The starting design is a 74-residue helical minibinder that lays its second and third helices against a mostly helical patch of phosphoenolpyruvate--glycerone phosphotransferase.

Target sequence: MTDYGIVIVSHQKDVAKGIVALIREVAKDVAITYVGGTEDGGIGTSFEQVAAAISQNPKDKLLAFFDLGSAKMNLEIAIEMSDKQVELMLVPILEGSYTAAALLQANAAIDMIESELSEMTLNK

Starting binder sequence: NPFENETEEERLERERREKLEQIEELMEELAEGGKMSPRKYRRVRKRIEELLEYEDADLDEVLDALRYLIRRFQ

In silico complex, binder last:
């Protein structure tokens, strides 16, 4: 499904970058935007950066992955502000995003991707 | 210092109450700014209210998001 992109949000910049580096090995054509850490490089998230990661992704349909609770909160608010269709994925950030990216690269239908991810679901 | 004899627990509760008041003030300011559509404002307000129902809600992160939104929609 070429209509979907991926957004990665972590509390730490290097975690986000590392996840994206792994994903790009298997998903060279998938649109990925990411953010991690605060604007000054500390631990946490920045709402402005999260909102930017959504808006700057070239796709209008997004699967969003996060690691910790305040990243989820920023995503939830940013999703309400966005005109894009953003699905918040309650799955492990690395395993979930890697699986979704690999399946998107292989042109899997979105319902198959959601089915595979549903087996990983956290805190439902 | 009017708070000199305040316990740690009392200080944390006062700070939490102050942050909740700030959140409400910023939401009112966002509504009054007029650049956010009423529908989008109601969705954001509802989401924030849902997040605040959690006991461990990070009030500083909510304030950060609201301050950004005010700057963008002022």
């Amino acid at each position: 499904m070429t209509d979907y992109g991926i957004v990665i949000v972590s509390h730490q910049k290097d975690v986000a970058k590392g996840i994206v580096a792994l994903i790009r090995e298997v998903a060279k054509d998938v649109a990925i935007t990411y953010v991690g850490g605060t604007e000054d490089g500390g631990i946490g998230t920045s709402f402005e950066q999260v909102a930017a990661a959504i808006s700057q992704n070239p796709k209008d349909k997004l699967l969003a992955f996060f690691d910790l609770g305040s990243a989820k909160m920023n995503l939830e608010i940013a999703i309400e502000m966005s005109d894009k269709q953003v699905e918040l994925m309650l799955v492990p950030i690395l395993e979930g995003s890697y699986t979704a990216a690999a399946l998107l690269q292989a042109n899997a239908a979105i319902d198959m991707i959601e089915s595979e991810l549903s087996e990983m679901t956290l805190n439902k | 210092n009017p708070f000199e004899n305040e316990t740690e627990e009392e200080r944390l509760e006062r700070e939490r109450r102050e942050k909740l008041e700030q959140i409400e003030e910023l939401m009112e300011e966002l509504a009054e700014g007029g650049k956010m559509s009423p529908r989008k404002y109601r969705r954001v307000r509802k989401r924030i209210e849902e997040l605040l129902e959690y006991e461990d809600a990070d009030l500083d992160e909510v304030l950060d998001a609201l301050r950004y939104l005010i700057r963008r929609f002022q």

The structures here are computed, and every effect on binding is judged from a predicted interface rather than measured.

The target offers a hydrophobic surface of Phe47, Met73, Ile77 and Met81, covered chiefly by the binder's Val44, Ile48 and Leu51 from helix 2 and Ala65, Tyr68 and Leu69 from helix 3. The rim is acidic: target Asp83 pairs with binder Lys40, target Glu80 with binder Arg43 and Arg47, and target Glu48 with binder Arg71. Each mutant is made from the running best binder, initially this design.

The first mutant changes isoleucine 48 to valine, and is predicted to be harmless but no improvement. In helix 2, the isoleucine rests against target Ile77, which the shorter valine only grazes. Losing one carbon seems tolerable, and the starting design stays in place.

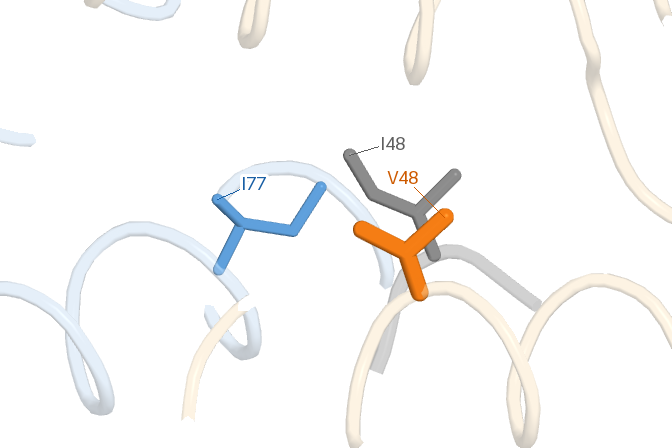
Isoleucine 48 to valine beside target Ile77, with the old side chain gray, the new one orange and the target blue. In every panel, a dashed line is a polar contact in that particular model; some don't hold up in repeat predictions, and the text doesn't count them.

Alanine 57 to proline is a predicted gain. This loop alanine has no lasting contact, and proline just brushes target Met73. Elsewhere, binder Arg43 gains a hydrogen bond to the backbone of target Glu80, while binder Glu61 loses one to target Asn74. Proline may help by stiffening the loop between the two binding helices. This mutant becomes the running best.

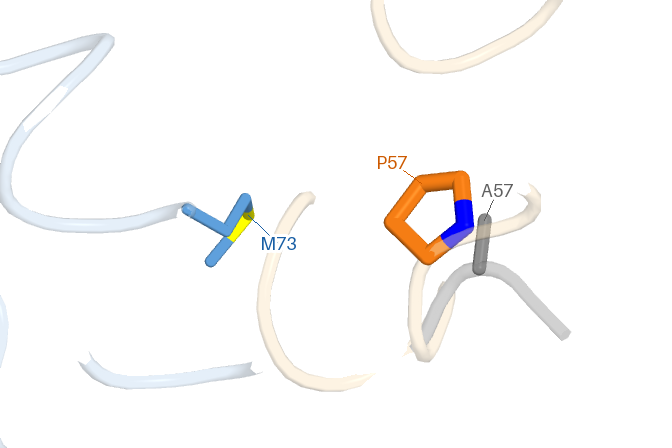
Alanine 57 to proline, with target Met73.

Tyrosine 54 to glutamate is predicted to be harmful. The loop tyrosine has no regular partner on the target, whereas glutamate brings negative charge near target Glu76, so repulsion is a plausible cause. Binder Met36 also leaves target Met81, although binder Ala65 picks up target Ile77.

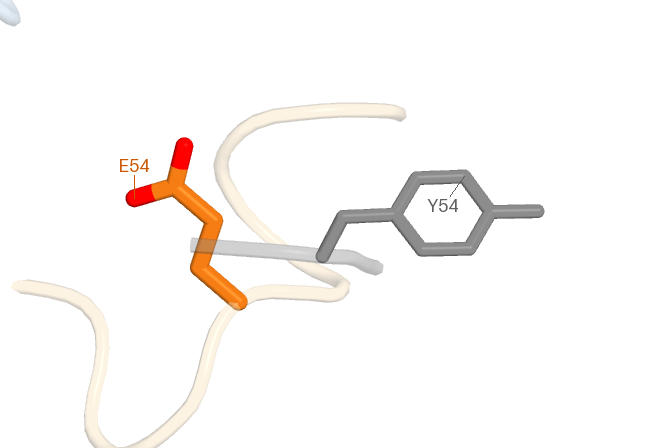
Tyrosine 54 to glutamate, with no target residue near enough to draw.

Changing glutamate 55 to isoleucine and alanine 65 to histidine gives a large predicted loss. The loop glutamate pairs with target Lys72 while lying near target Glu76, and the alanine sits against target Phe47. The mutant cannot be placed reliably, so its contacts are unknown. Histidine may be too bulky here, but the missing salt bridge could also matter.

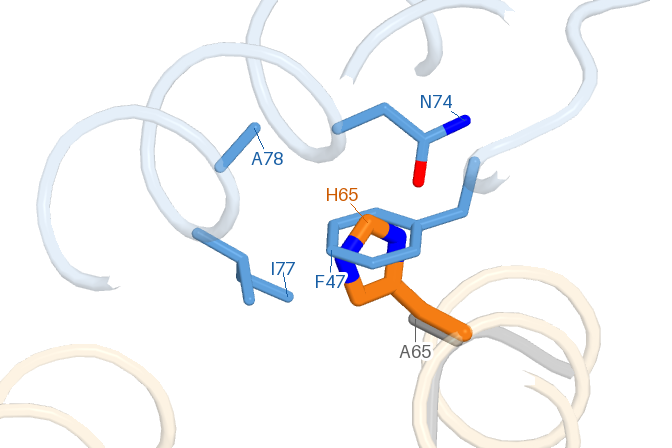
Alanine 65 to histidine, overlaid on the earlier pose, with target Phe47, Asn74, Ile77 and Ala78.

With isoleucine 48 to valine and glutamate 55 to arginine, the design is expected to be a weaker binder. Valine again scarcely reaches target Ile77, and arginine gives up the salt bridge to target Lys72 without finding another partner. Binder Val44 slips off target Glu80, though helix 3 gains hydrogen bonds. Since valine alone is tolerated in the starting design, suspicion falls on the charge reversal.

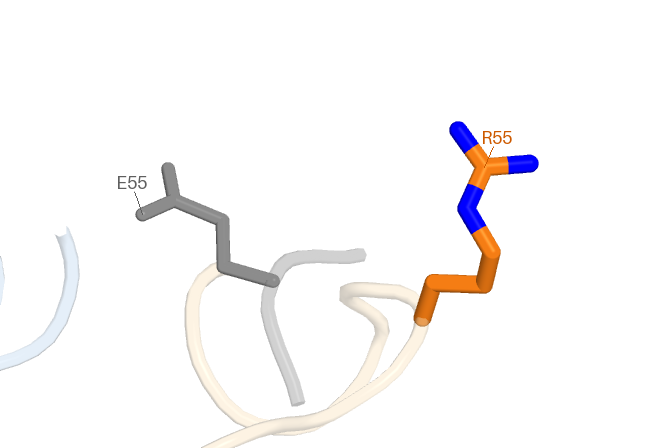
Glutamate 55 to arginine, with the old binder overlaid on the new pose and no target residue in drawing range.

Glutamate 61 to aspartate with leucine 69 to phenylalanine is predicted to be very harmful. In helix 3, the glutamate hydrogen-bonds to target Ser70 and leans on target Met73, while the leucine meets target Phe47 and Met81. No dependable binding arrangement emerges. Aspartate may fall short of its partners, or the rigid ring may crowd a space that suits leucine.

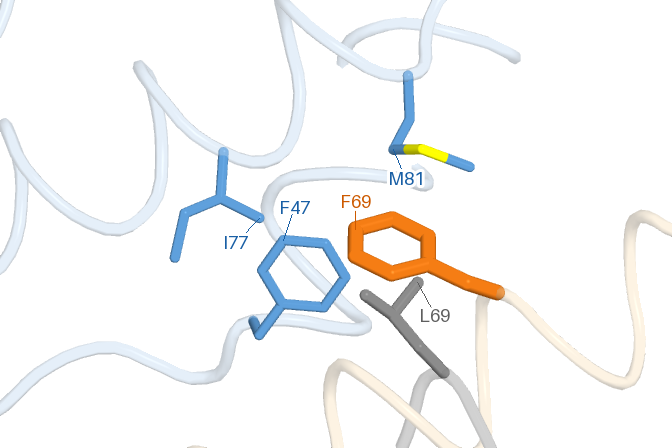
Leucine 69 to phenylalanine among target Phe47, Ile77 and Met81.

Arginine 43 to glutamate, combined with alanine 65 to valine, is a large predicted loss. The helix 2 arginine holds target Glu80 by both side chain and backbone, and an acid there would probably be repelled. Valine adds a branch where alanine fits against target Phe47. Either could explain why the mutant's placement is uncertain.

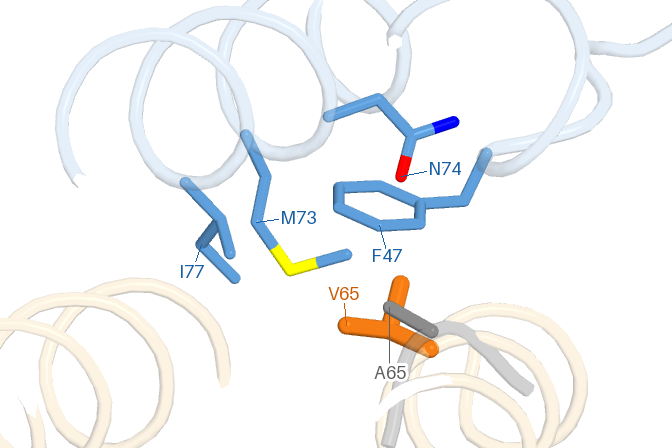
Alanine 65 to valine, with target Phe47, Met73, Asn74 and Ile77.

The mutant carrying methionine 36 to phenylalanine and tyrosine 68 to lysine is expected to be a much weaker binder. The loop methionine touches target Met81, and the tyrosine lies across target Phe47 and Glu48. Lysine might in principle pair with that glutamate, but offers no broad ring for packing. Without a trustworthy structure, the two effects remain unresolved.

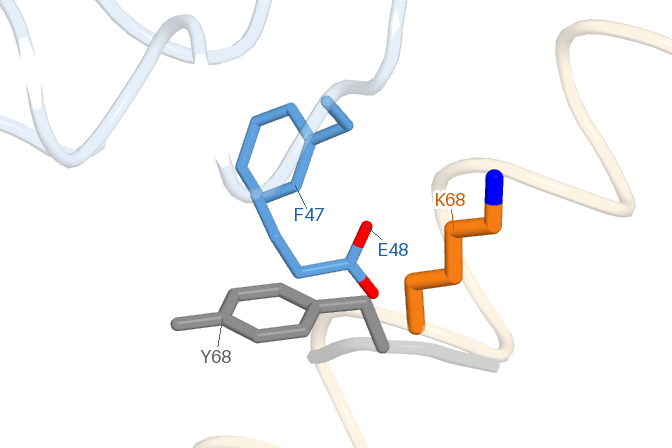
Tyrosine 68 to lysine beside target Phe47 and Glu48.

Arginine 47 to tyrosine and glutamate 55 to glutamine are together predicted to be very harmful. The arginine stretches from helix 2 along target Glu76 and Glu80, and the glutamate pairs with target Lys72. Both substitutions remove a complementary charge, which may be why the mutant finds no convincing seat.

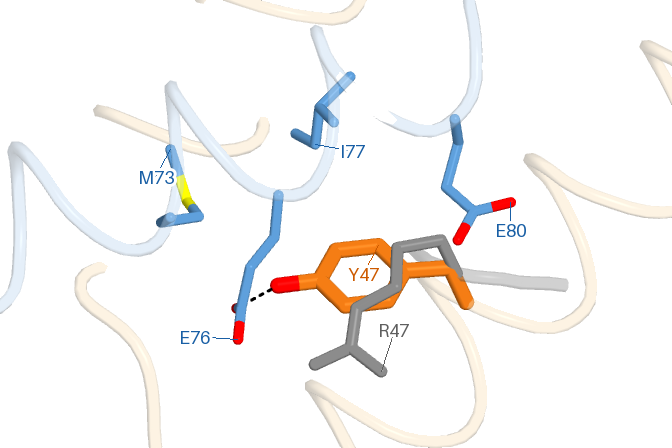
Arginine 47 to tyrosine, with target Met73, Glu76, Ile77 and Glu80.

Changing lysine 40 to tyrosine and glutamate 61 to lysine brings a steep predicted loss. The original lysine, in helix 2, bridges to target Asp83 and hydrogen-bonds to the backbone of target Met81. Tyrosine cannot keep that salt bridge, and the new lysine may suit target Ser70 and Met73 poorly. The model is too uncertain to show either directly.

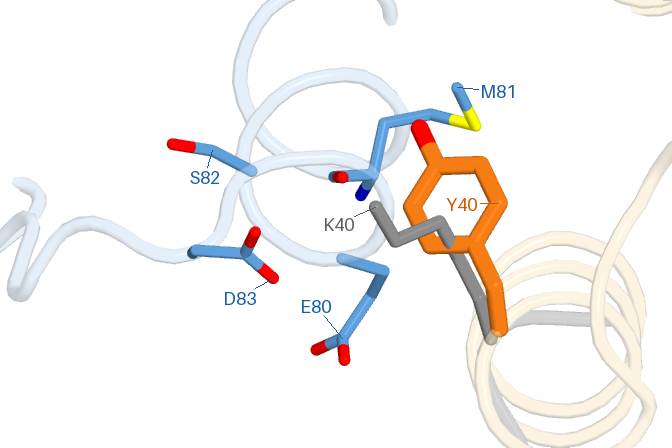
Lysine 40 to tyrosine, overlaid on the earlier pose, with target Glu80, Met81, Ser82 and Asp83.

Valine 44 to serine plus glutamate 61 to aspartate is expected to make a far weaker binder. The valine nestles against target Glu80 and Met81, and a small polar serine would probably cover them poorly. However, both mutants carrying this aspartate lack a reliable placement, so the shortened acid may share the blame.

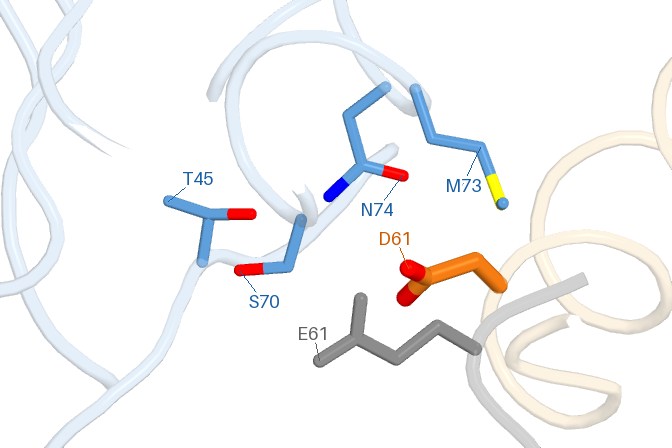
Glutamate 61 to aspartate near target Thr45, Ser70, Met73 and Asn74.

Valine 44 to asparagine with glutamate 55 to asparagine is a large predicted loss. One amide replaces a hydrophobic contact with target Met81, and the other removes the charge facing target Lys72. The new contacts cannot be read, but the cost of burying a polar group would fit both serine and asparagine at binder position 44.

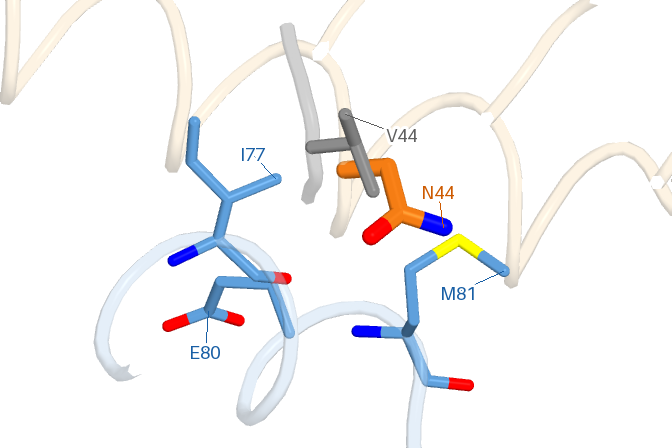
Valine 44 to asparagine, overlaid on the earlier pose, with target Ile77, Glu80 and Met81.

Arginine 43 to tyrosine alongside glutamate 61 to isoleucine is predicted to be severely harmful. Tyrosine forfeits the salt bridge to target Glu80, and isoleucine cannot hydrogen-bond to target Ser70, though it could still meet target Met73. The binding geometry is left undefined, and neither substitution can be blamed alone.

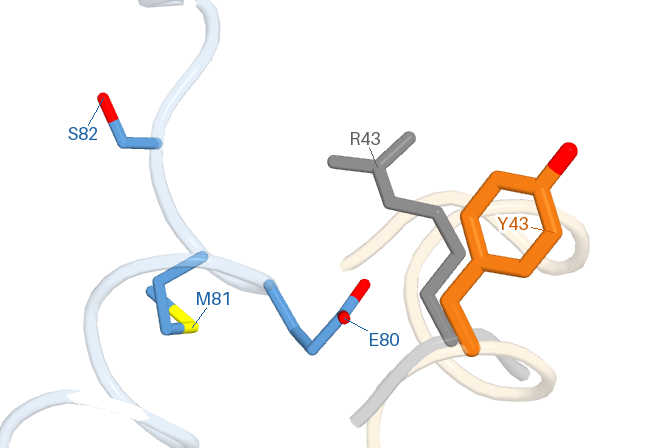
Arginine 43 to tyrosine, overlaid on the earlier pose, with target Glu80, Met81 and Ser82.

With alanine 65 to arginine and leucine 69 to glutamate, a much weaker binder is expected. Both original residues touch target Phe47, and the leucine also reaches target Met81. No credible complex forms in the model, probably because these charges would have to shed water to enter the hydrophobic centre.

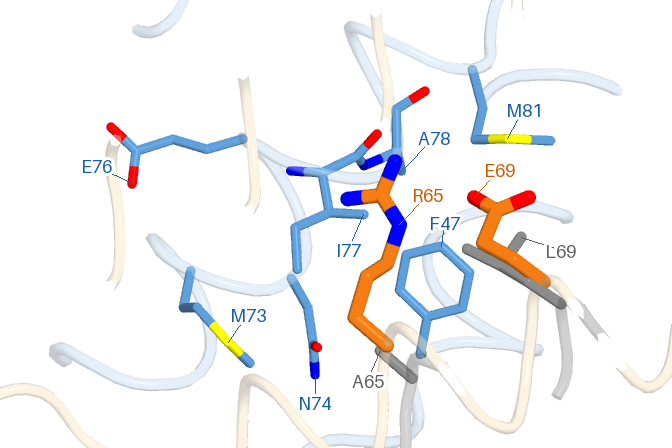
Alanine 65 to arginine and leucine 69 to glutamate, overlaid on the earlier pose, with target residues including Phe47, Ile77 and Met81.

Tyrosine 68 to aspartate, on its own, is a large predicted loss. A ring covering target Phe47 and Glu48 becomes a short acid, and the binder no longer has a well-defined position. Lost packing and repulsion from that glutamate probably both contribute. The earlier lysine mutant is also consistent with a need for the ring.

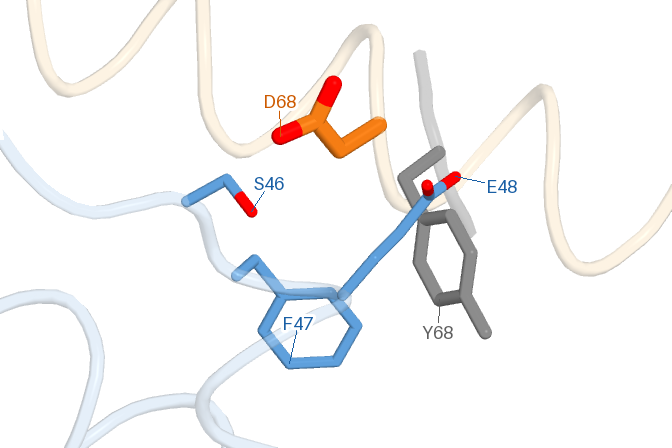
Tyrosine 68 to aspartate beside target Ser46, Phe47 and Glu48.

Arginine 43 to asparagine with isoleucine 48 to tyrosine is predicted to be harmful. The drop is more moderate, though the placement is again doubtful. Asparagine lacks the charge and reach that arginine brings to target Glu80, while tyrosine may be oversized for the isoleucine's place on target Ile77.

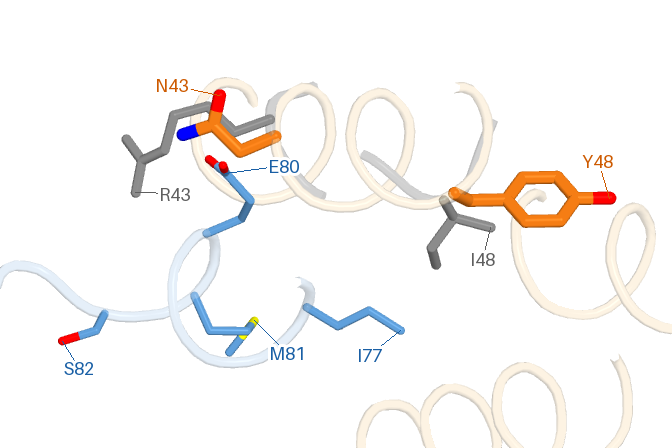
Arginine 43 to asparagine and isoleucine 48 to tyrosine, overlaid on the earlier pose, with target Ile77, Glu80, Met81 and Ser82.

Asparagine 5 to glycine with glutamate 61 to valine is a large predicted gain. Binder position 5 lies in a loop and engages the target in neither form. Valine trades the hydrogen bond to target Ser70 for packing against it, and keeps target Met73. Binder Asp64 gains a hydrogen bond to the backbone of target Phe47, and binder Ala65 reaches target Ile77, while binder Met36 lets go of target Met81.

A compact nonpolar residue may let helix 3 settle more closely, although a contribution from glycine cannot be excluded. The similar isoleucine may have fared badly through its extra bulk or the accompanying loss of binder Arg43. Both substitutions join Pro57 in the running best.

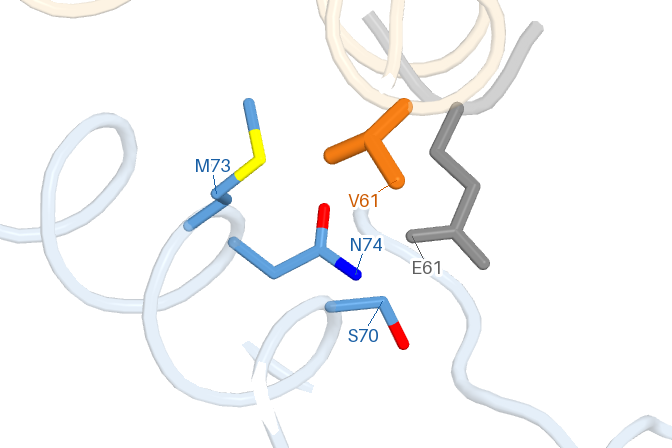
Glutamate 61 to valine, with target Ser70, Met73 and Asn74.

Isoleucine 48 to proline and aspartate 58 to glutamate are jointly predicted to be very harmful. The isoleucine contacts target Ile77, and the loop aspartate rests on target Met73. The mutant cannot be positioned with any assurance. Proline lacks the backbone hydrogen bond donor that a helix needs, making it the likelier culprit, though the longer acid is not tested separately.

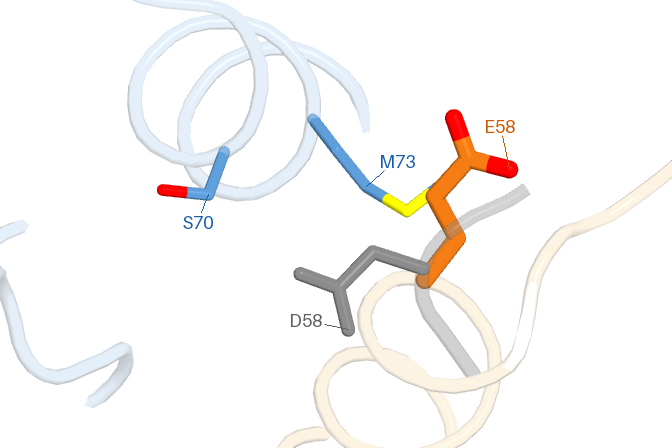
Aspartate 58 to glutamate near target Ser70 and Met73.

With arginine 11 to glutamate and serine 37 to proline, the design is expected to be a stronger binder. Neither position, in helix 1 and a loop respectively, holds a contact with the target before or after, so contacts do not explain the result. Proline might steady the approach to helix 2. Both substitutions are carried forward.

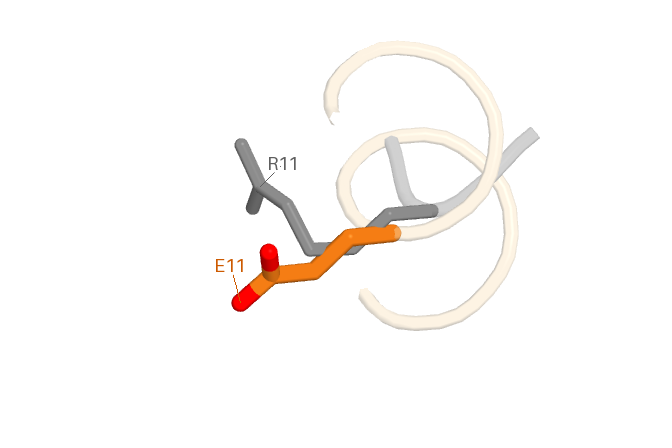
Arginine 11 to glutamate, with no target residue close enough to show.

That mutant is the best overall, carrying Gly5, Glu11, Pro37, Pro57 and Val61. Its interface is modelled with confidence, and it is expected to be a much stronger binder than the starting design.

Final binder sequence: NPFEGETEEEELERERREKLEQIEELMEELAEGGKMPPRKYRRVRKRIEELLEYEDPDLDVVLDALRYLIRRFQ

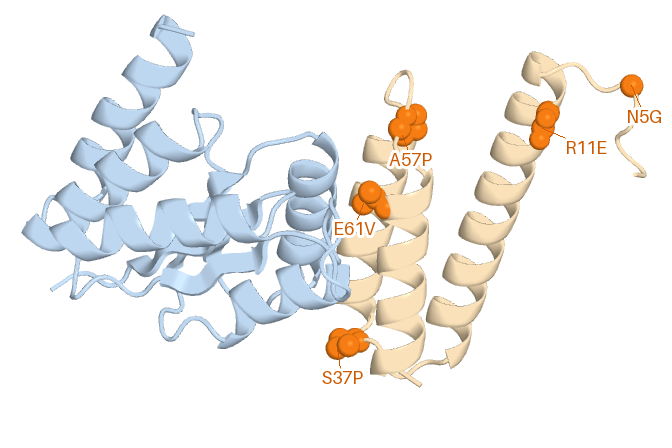
The final complex, with the target pale blue, the binder pale orange and side chains that differ from the start as orange spheres.

For this target, the predictions favor a closely fitted hydrophobic face bordered by positive charge. On binder helix 2, that means aliphatic side chains at 44, 48 and 51 over target Met81, Ile77 and Met73. On helix 3, it means a compact valine at 61, a small alanine at 65, and Tyr68 and Leu69 around target Phe47, whose backbone bonds to binder Asp64. At the rim, binder Lys40, Arg43, Arg47 and Arg71 answer target Asp83, Glu80 and Glu48.

The case for binder Tyr68 is the most direct, since most other positions change only in pairs or not at all. The predictions welcome proline in the loops flanking helix 2 and favor keeping binder Glu55. They argue against proline within that helix, bulky or polar replacements in the hydrophobic centre, removal of the basic rim residues, and new acids facing the target's glutamates.